Side-chain changes in a minibinder against bacterial RecX

The site on the bacterial regulatory protein RecX poses a problem of mixed chemistry. Its helices and loops set apolar side chains among acidic and basic ones, so a partner must cover greasy surface without stranding charges away from water. The binder has 72 residues, arranged in two helices. All structures and binding effects described here are computed, not measured.

Target sequence: MGIRIMEERKIRLLDAEGLWTYALKVLAGRAYSAGELREKLRRRAERAGDVEDILARLKEHRYLDDRRFAEGFAASRLSNEKHGRTRVLQDLRQHRIAPSLAERTVKEAYRAVDEETLIEDWIRRKYRLATREGLFAEDKDMAGAYRRLLRAGFRTGEIVKVLKRFAKNPDLLDSFEPPQEE

Starting binder: QKRKRKKEKIKEKLEEIAEKIQYKSEEIISAKKNIKNSKNSDIKEELKKKMKELRLLRKELLKIFKKFKKAQ

Predicted starting complex, target first:
């Protein structure tokens, strides 16, 4: 197999001093977990050993803190996106947050959250209240909303409860629940 | 030498701004927790101000980072 790329991408590798200032610039753009930043620094590091030294120094200065990242992430997803617990937990894991930290963070962030209310808030942000008879005029719109709410991290039973309050055809929602094991 | 000391002063400024960004980010996290518990419009407006301040701090850090790269 030959290289089919017409031009090689030139990556400017950085010594320890350059890697440090690059890390500060990267963190200025947004928060990162230690695992995410490690991968980003590895692509730019002249010496692989400098990456771990830079991460340790960032943690010592509290510029890098996985607990702070996870707390900020969960708070933002709850307040801005109205995401459910399952979605935020999955996303924290994808951001390389340790499973135990992700679980504790989500538990704390959602301690006082009523899931039905959160689903209603999510619906109001994504859909305009259209009619007094029902928010979704067609069955395919309801199925689409159901799938979007699942992707947003809400539990099936809570989704069905809330959608039935807005549905033109509430009986359709009975087919969306997970199959019962026999 | 002298260039090394100028570059070090630019690096110290970068670290100073990074610390301000970290502090502001923690304030924003706390403010978002308060909005979760309250629908007060004054709290939401305060959050907007903090986010604007963070954006300005980030712009300043990028300017100084460019100066550091030029000094290399």
């Amino acid at each position: 197999m030959g290289i089919r790329i017409m031009e090689e991408r030139k990556i400017r590798l950085l010594d320890a001093e350059g890697l440090w200032t690059y890390a500060l610039k990267v963190l200025a753009g947004r928060a990162y977990s230690a695992g995410e930043l490690r991968e980003k620094l590895r692509r730019r590091a002249e010496r692989a050993g400098d990456v771990e030294d830079i991460l340790a120094r960032l943690k010592e200065h509290r510029y890098l803190d996985d607990r702070r990242f996870a707390e900020g992430f969960a708070a933002s997803r709850l307040s801005n996106e109205k995401h459910g617990r399952t979605r935020v937990l999955q996303d924290l894991r994808q951001h390389r947050i340790a499973p135990s930290l992700a679980e504790r963070t989500v538990k704390e962030a959602y301690r006082a959250v009523d899931e039905e209310t959160l689903i209603e808030d999510w619906i109001r942000r994504k859909y305009r209240l259209a009619t007094r008879e029902g928010l979704f005029a067609e069955d395919k719109d309801m199925a689409g909303a159901y799938r979007r709410l699942l992707r947003a991290g809400f539990r099936t039973g809570e989704i069905v409860k809330v959608l039935k309050r807005f549905a033109k055809n509430p009986d359709l929602l009975d087919s969306f629940e997970p199959p019962q094991e026999e | 030498q002298k260039r090394k000391r100028k570059k070090e002063k630019i690096k110290e400024k970068l670290e100073e701004i990074a610390e301000k960004i970290q502090y502001k980010s923690e304030e924003i996290i706390s403010a978002k927790k308060n909005i979760k518990n309250s629908k007060n419009s004054d709290i939401k407006e305060e959050l907007k101000k903090k986010m604007k301040e963070l954006r300005l701090l980030r712009k300043e850090l990028l300017k100084i980072f460019k100066k550091f790269k030029k000094a290399q």

1. The starting design, initially the current lead, cannot be placed reliably on the target, so its residues have no assignable contacts. Changing K to N at position 33 and F to Q at position 68 is computed to be unfavorable. The placement stays uncertain, leaving no structural explanation.

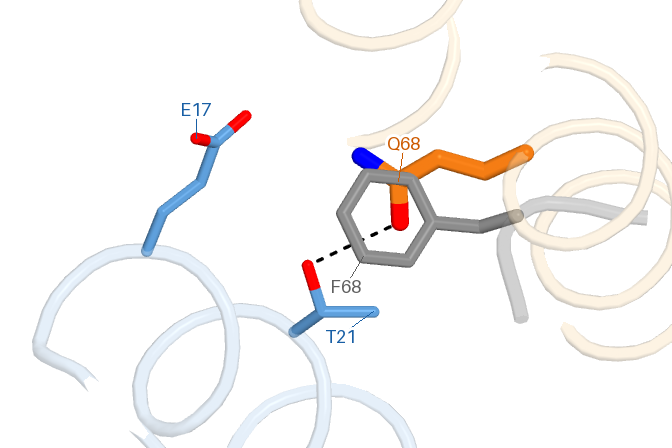
F to Q at binder position 68 near target E17 and T21, with the old side chain gray, the new one orange and target residues blue. Throughout, dashed lines are the polar contacts of just the one model drawn; only those that persist from model to model count as bonds in the text.

2. This candidate changes A to S at position 18 and F to M at position 65, neither with known partners. Predicted affinity falls. Again no dependable binding mode emerges, and both changes are dropped.

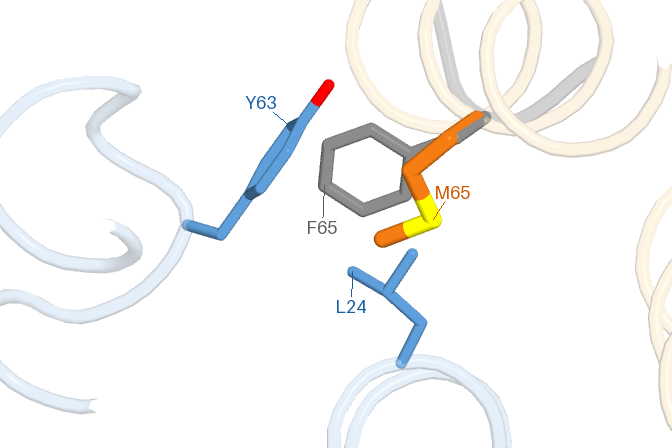
F to M at binder position 65 near target L24 and Y63, with the old binder laid onto the new pose.

3. E to V at position 15 is paired with K to H at position 32, in a lead whose contacts remain undefined. The pair is computed to be unfavorable. With the docking still unresolved, the cause is unknown.

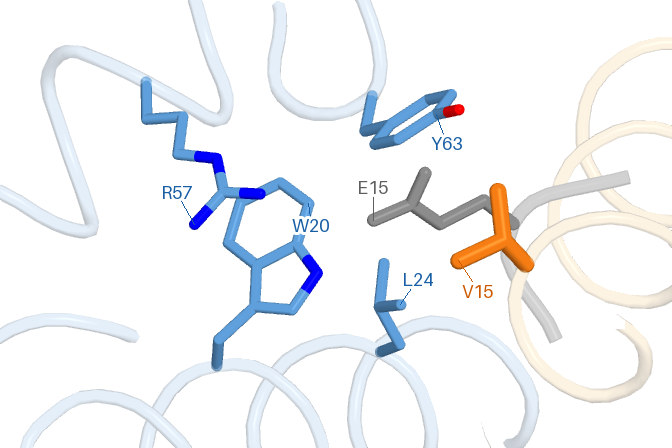
E to V at binder position 15, with target W20, L24, R57 and Y63.

4. The change is L to F at position 61, a residue of the second helix with no established contacts. Predicted affinity rises sharply, and this candidate becomes the current lead. The binder now docks convincingly, with F61 against target L24, K25 and A28. A broad ring probably covers this patch, including the lysine's hydrocarbon stem, more fully than leucine can.

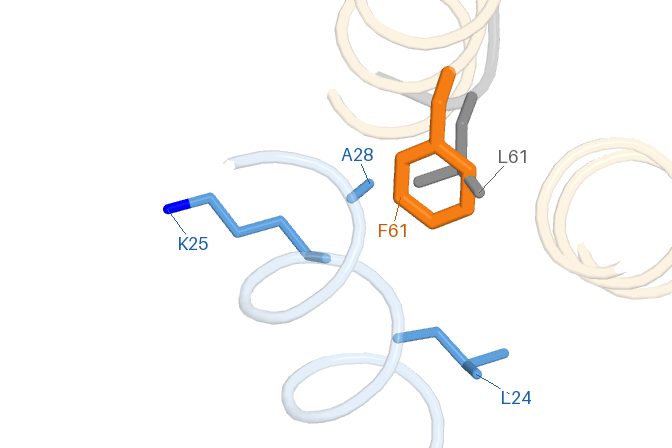
L to F at binder position 61, with target L24, K25 and A28.

5. In the first helix, E changes to I at position 15, where the glutamate hydrogen-bonds to target W20. The result is computed to be strongly unfavorable. The binder loses its defined placement, suggesting that this bond, which isoleucine cannot form, helps fix its orientation.

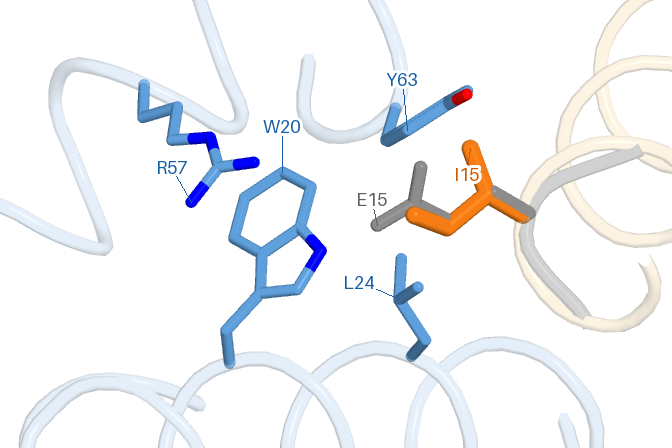
E to I at binder position 15 near target W20, L24, R57 and Y63, with the variant laid onto the earlier design's pose.

6. The same partner of target W20 changes from E to L at position 15. Predicted affinity falls steeply. Binder L15 packs against target L24 and Y63, binder K36 reaches target L78, and binder R58 hydrogen-bonds to the backbone of target G29. Even these gains apparently cannot replace an acceptor for the tryptophan's ring NH, and E15 stays.

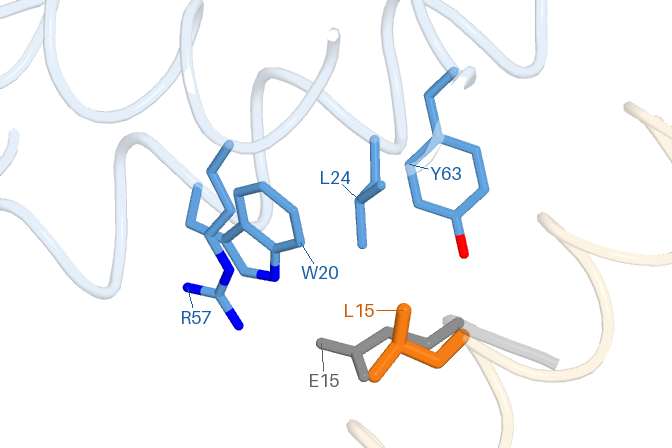
E to L at binder position 15, with target W20, L24, R57 and Y63.

7. K changes to M at position 33, and F to L at position 65. The lysine forms a salt bridge with target E71, while the phenylalanine rests on target T21 and K25. Together the changes are computed to be unfavorable. M33 only grazes target A75, and L65 keeps only target K25. Binder K7 replaces K11 as the salt-bridge partner of target E17, binder E8 moves clear of that acid, and binder Q22 hydrogen-bonds to target R68. The lost E71 pairing, the reduced packing, or both could be responsible.

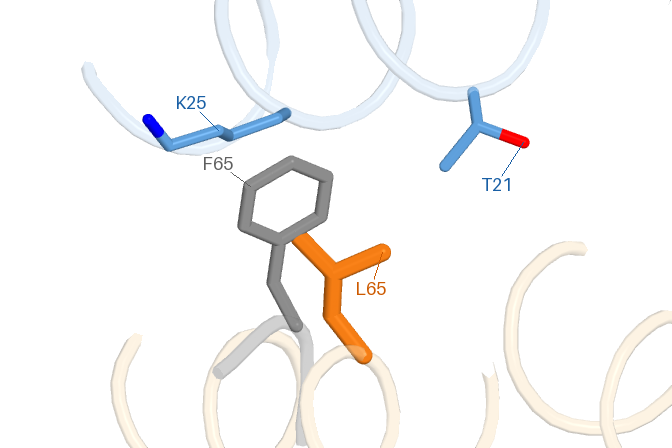
F to L at binder position 65, with target T21 and K25.

8. Next comes K to V at position 36, where the lysine just brushes target A112. Predicted affinity rises, making this the current lead. V36 settles against target L78 and S79. A compact apolar group plausibly suits the neighboring leucine better than a long, flexible, charged one.

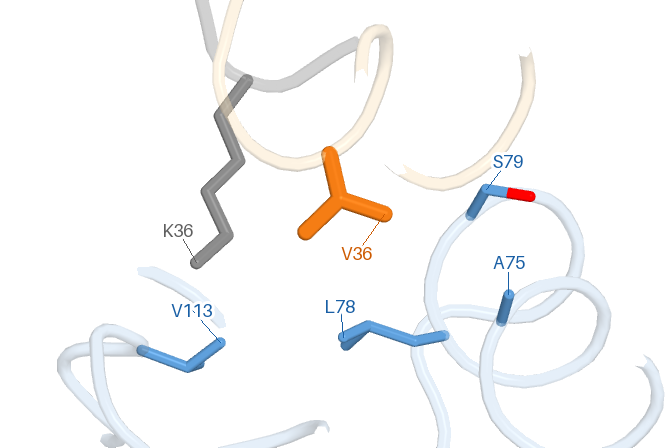
K to V at binder position 36 near target A75, L78, S79 and V113, with the old binder laid onto the new pose.

9. This candidate changes Q to W at position 22, which lightly touches target H61, R62, Y63 and R68. The change is computed to be unfavorable. W22 packs on target R62 and Y63 and hydrogen-bonds to the backbone of that arginine, so the contacts alone do not explain the decline.

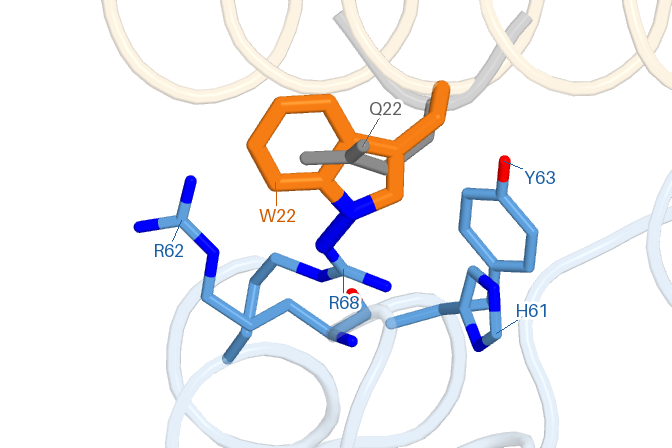
Q to W at binder position 22, with target H61, R62, Y63 and R68.

10. Q to R at position 22, beside the same four target residues, accompanies K to L at position 32, where the lysine lies against target S76. Predicted affinity rises, and both changes enter the current lead. R22 packs on target R62 and Y63, despite sitting near the positive charges of target R62 and R68. L32 covers target A75 as well as S76. Added packing may outweigh the repulsion, though neither change can be credited alone.

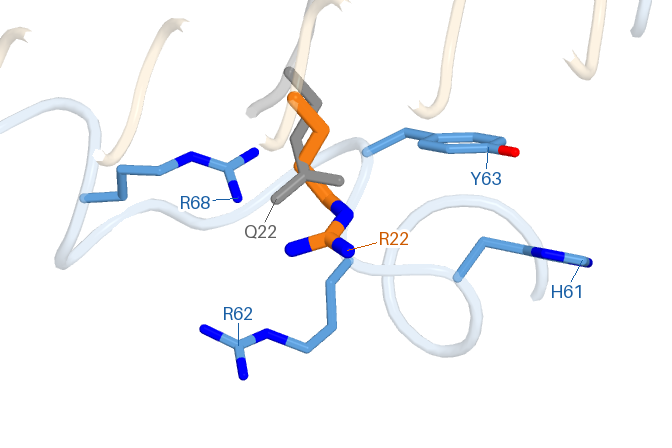
Q to R at binder position 22, with target H61, R62, Y63 and R68.

11. R changes to A at position 22, and I to R at position 29. The outgoing arginine lies along target R62 and Y63, near target R68, and the isoleucine lies on target R68, E71 and G72. A large fall in predicted affinity follows. A22 retains only target Y63. R29 packs on target R68 and E71 and forms a salt bridge with the latter, but leaves G72. Meanwhile, binder K33 loses its bridge to target E71, and binder E26 loses those to target R62 and R68. One new ion pair seems poor compensation for a disrupted network and thinner packing.

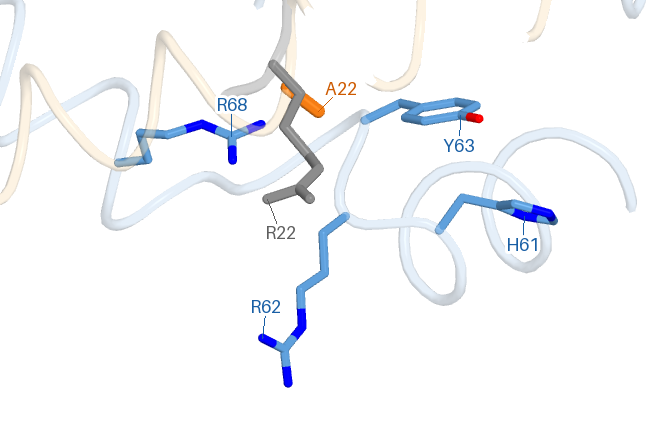
R to A at binder position 22, with target H61, R62, Y63 and R68.

12. The change is E to Y at position 19, which skims target H61 and Y63. Predicted affinity is essentially unchanged, and the lead is kept. Y19 only grazes target Y63, while binder R22 gains a hydrogen bond to the backbone of target H61. Position 19 appears too peripheral for a ring to help.

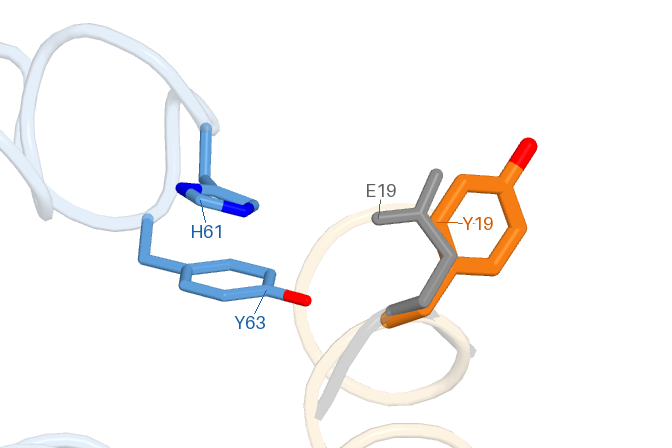
E to Y at binder position 19, with target H61 and Y63.

13. S to R at position 25, which has no consistent partner, is combined with F to Y at position 68, which rests on target T21. The combination is computed to be favorable and becomes the current lead. R25 hydrogen-bonds to the backbone of target L27 and A28 and packs on target R30 and A31, while Y68 keeps target T21. Binder K33 now approaches the like-charged target R68 as binder R22 withdraws from it. Binder E26 loses its bridge to target R62, and binder I29 leaves target E71. Arginine suits the exposed carbonyls at a helix end and may drive the gain, but it is not tested alone.

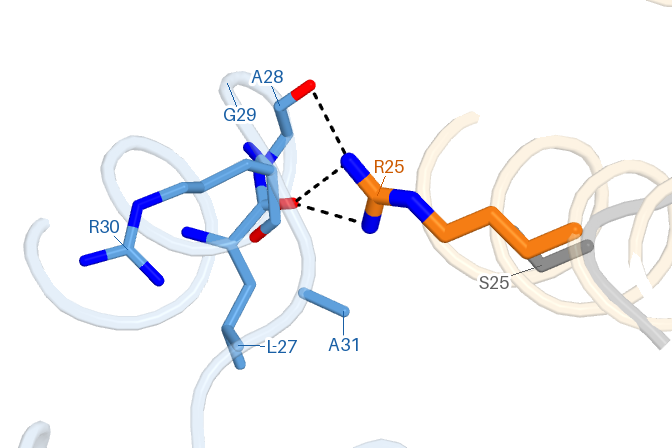
S to R at binder position 25, with target L27, A28, G29, R30 and A31.

14. E changes to N at position 19, now in glancing contact with target Y63 alone. The change is computed to be neutral and is not kept. N19 makes the same faint contact, suggesting that charge matters little here.

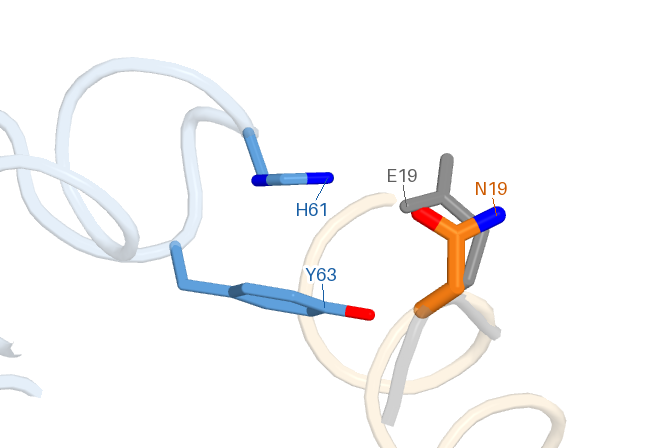
E to N at binder position 19, with target H61 and Y63.

15. This candidate changes L to P at position 32, where the leucine sits against target S76. Predicted affinity falls. P32 finds no lasting partner, binder V36 loses target L78, and binder K33 moves away from target R68. Proline lacks a backbone NH and probably distorts the helix, displacing nearby residues.

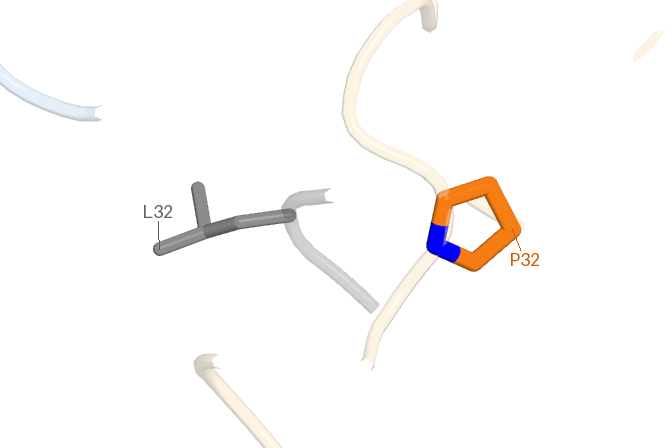
L to P at binder position 32, with the old binder laid onto the new pose and no target residue close enough to draw.

The best design overall is candidate 13, which carries binder R22, R25, L32, V36, F61 and Y68. Its modelled interface is confident, and its predicted affinity is far above that of the start.

Final binder: QKRKRKKEKIKEKLEEIAEKIRYKREEIISALKNIVNSKNSDIKEELKKKMKELRLLRKEFLKIFKKYKKAQ

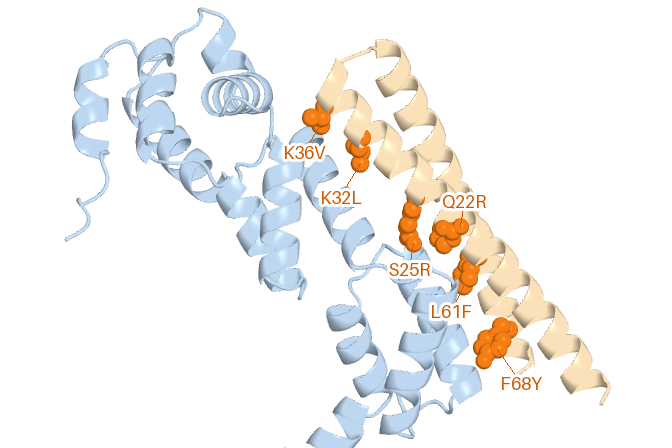
The whole final complex, with the target pale blue, the binder pale orange and side chains that differ from the start as orange spheres.

The predictions most clearly favor an aromatic ring at binder position 61, over target L24, K25 and A28, and a glutamate at position 15 that hydrogen-bonds to target W20. They also favor a compact apolar residue at position 36, against target L78. Evidence from paired changes supports arginine at binder position 25 for the backbone of target L27 and A28, arginine at 22 along target R62 and Y63, leucine at 32, isoleucine at 29, and rings at 65 and 68 over target T21. Around these, binder K11, E26 and K33 form modelled salt bridges with target E17, R68 and E71, respectively. Binder position 19 tolerates both substitutions tried. The predictions disfavor aliphatic residues at binder position 15, tryptophan at 22, proline at 32, and combinations that break the existing salt bridges around target R68 and E71.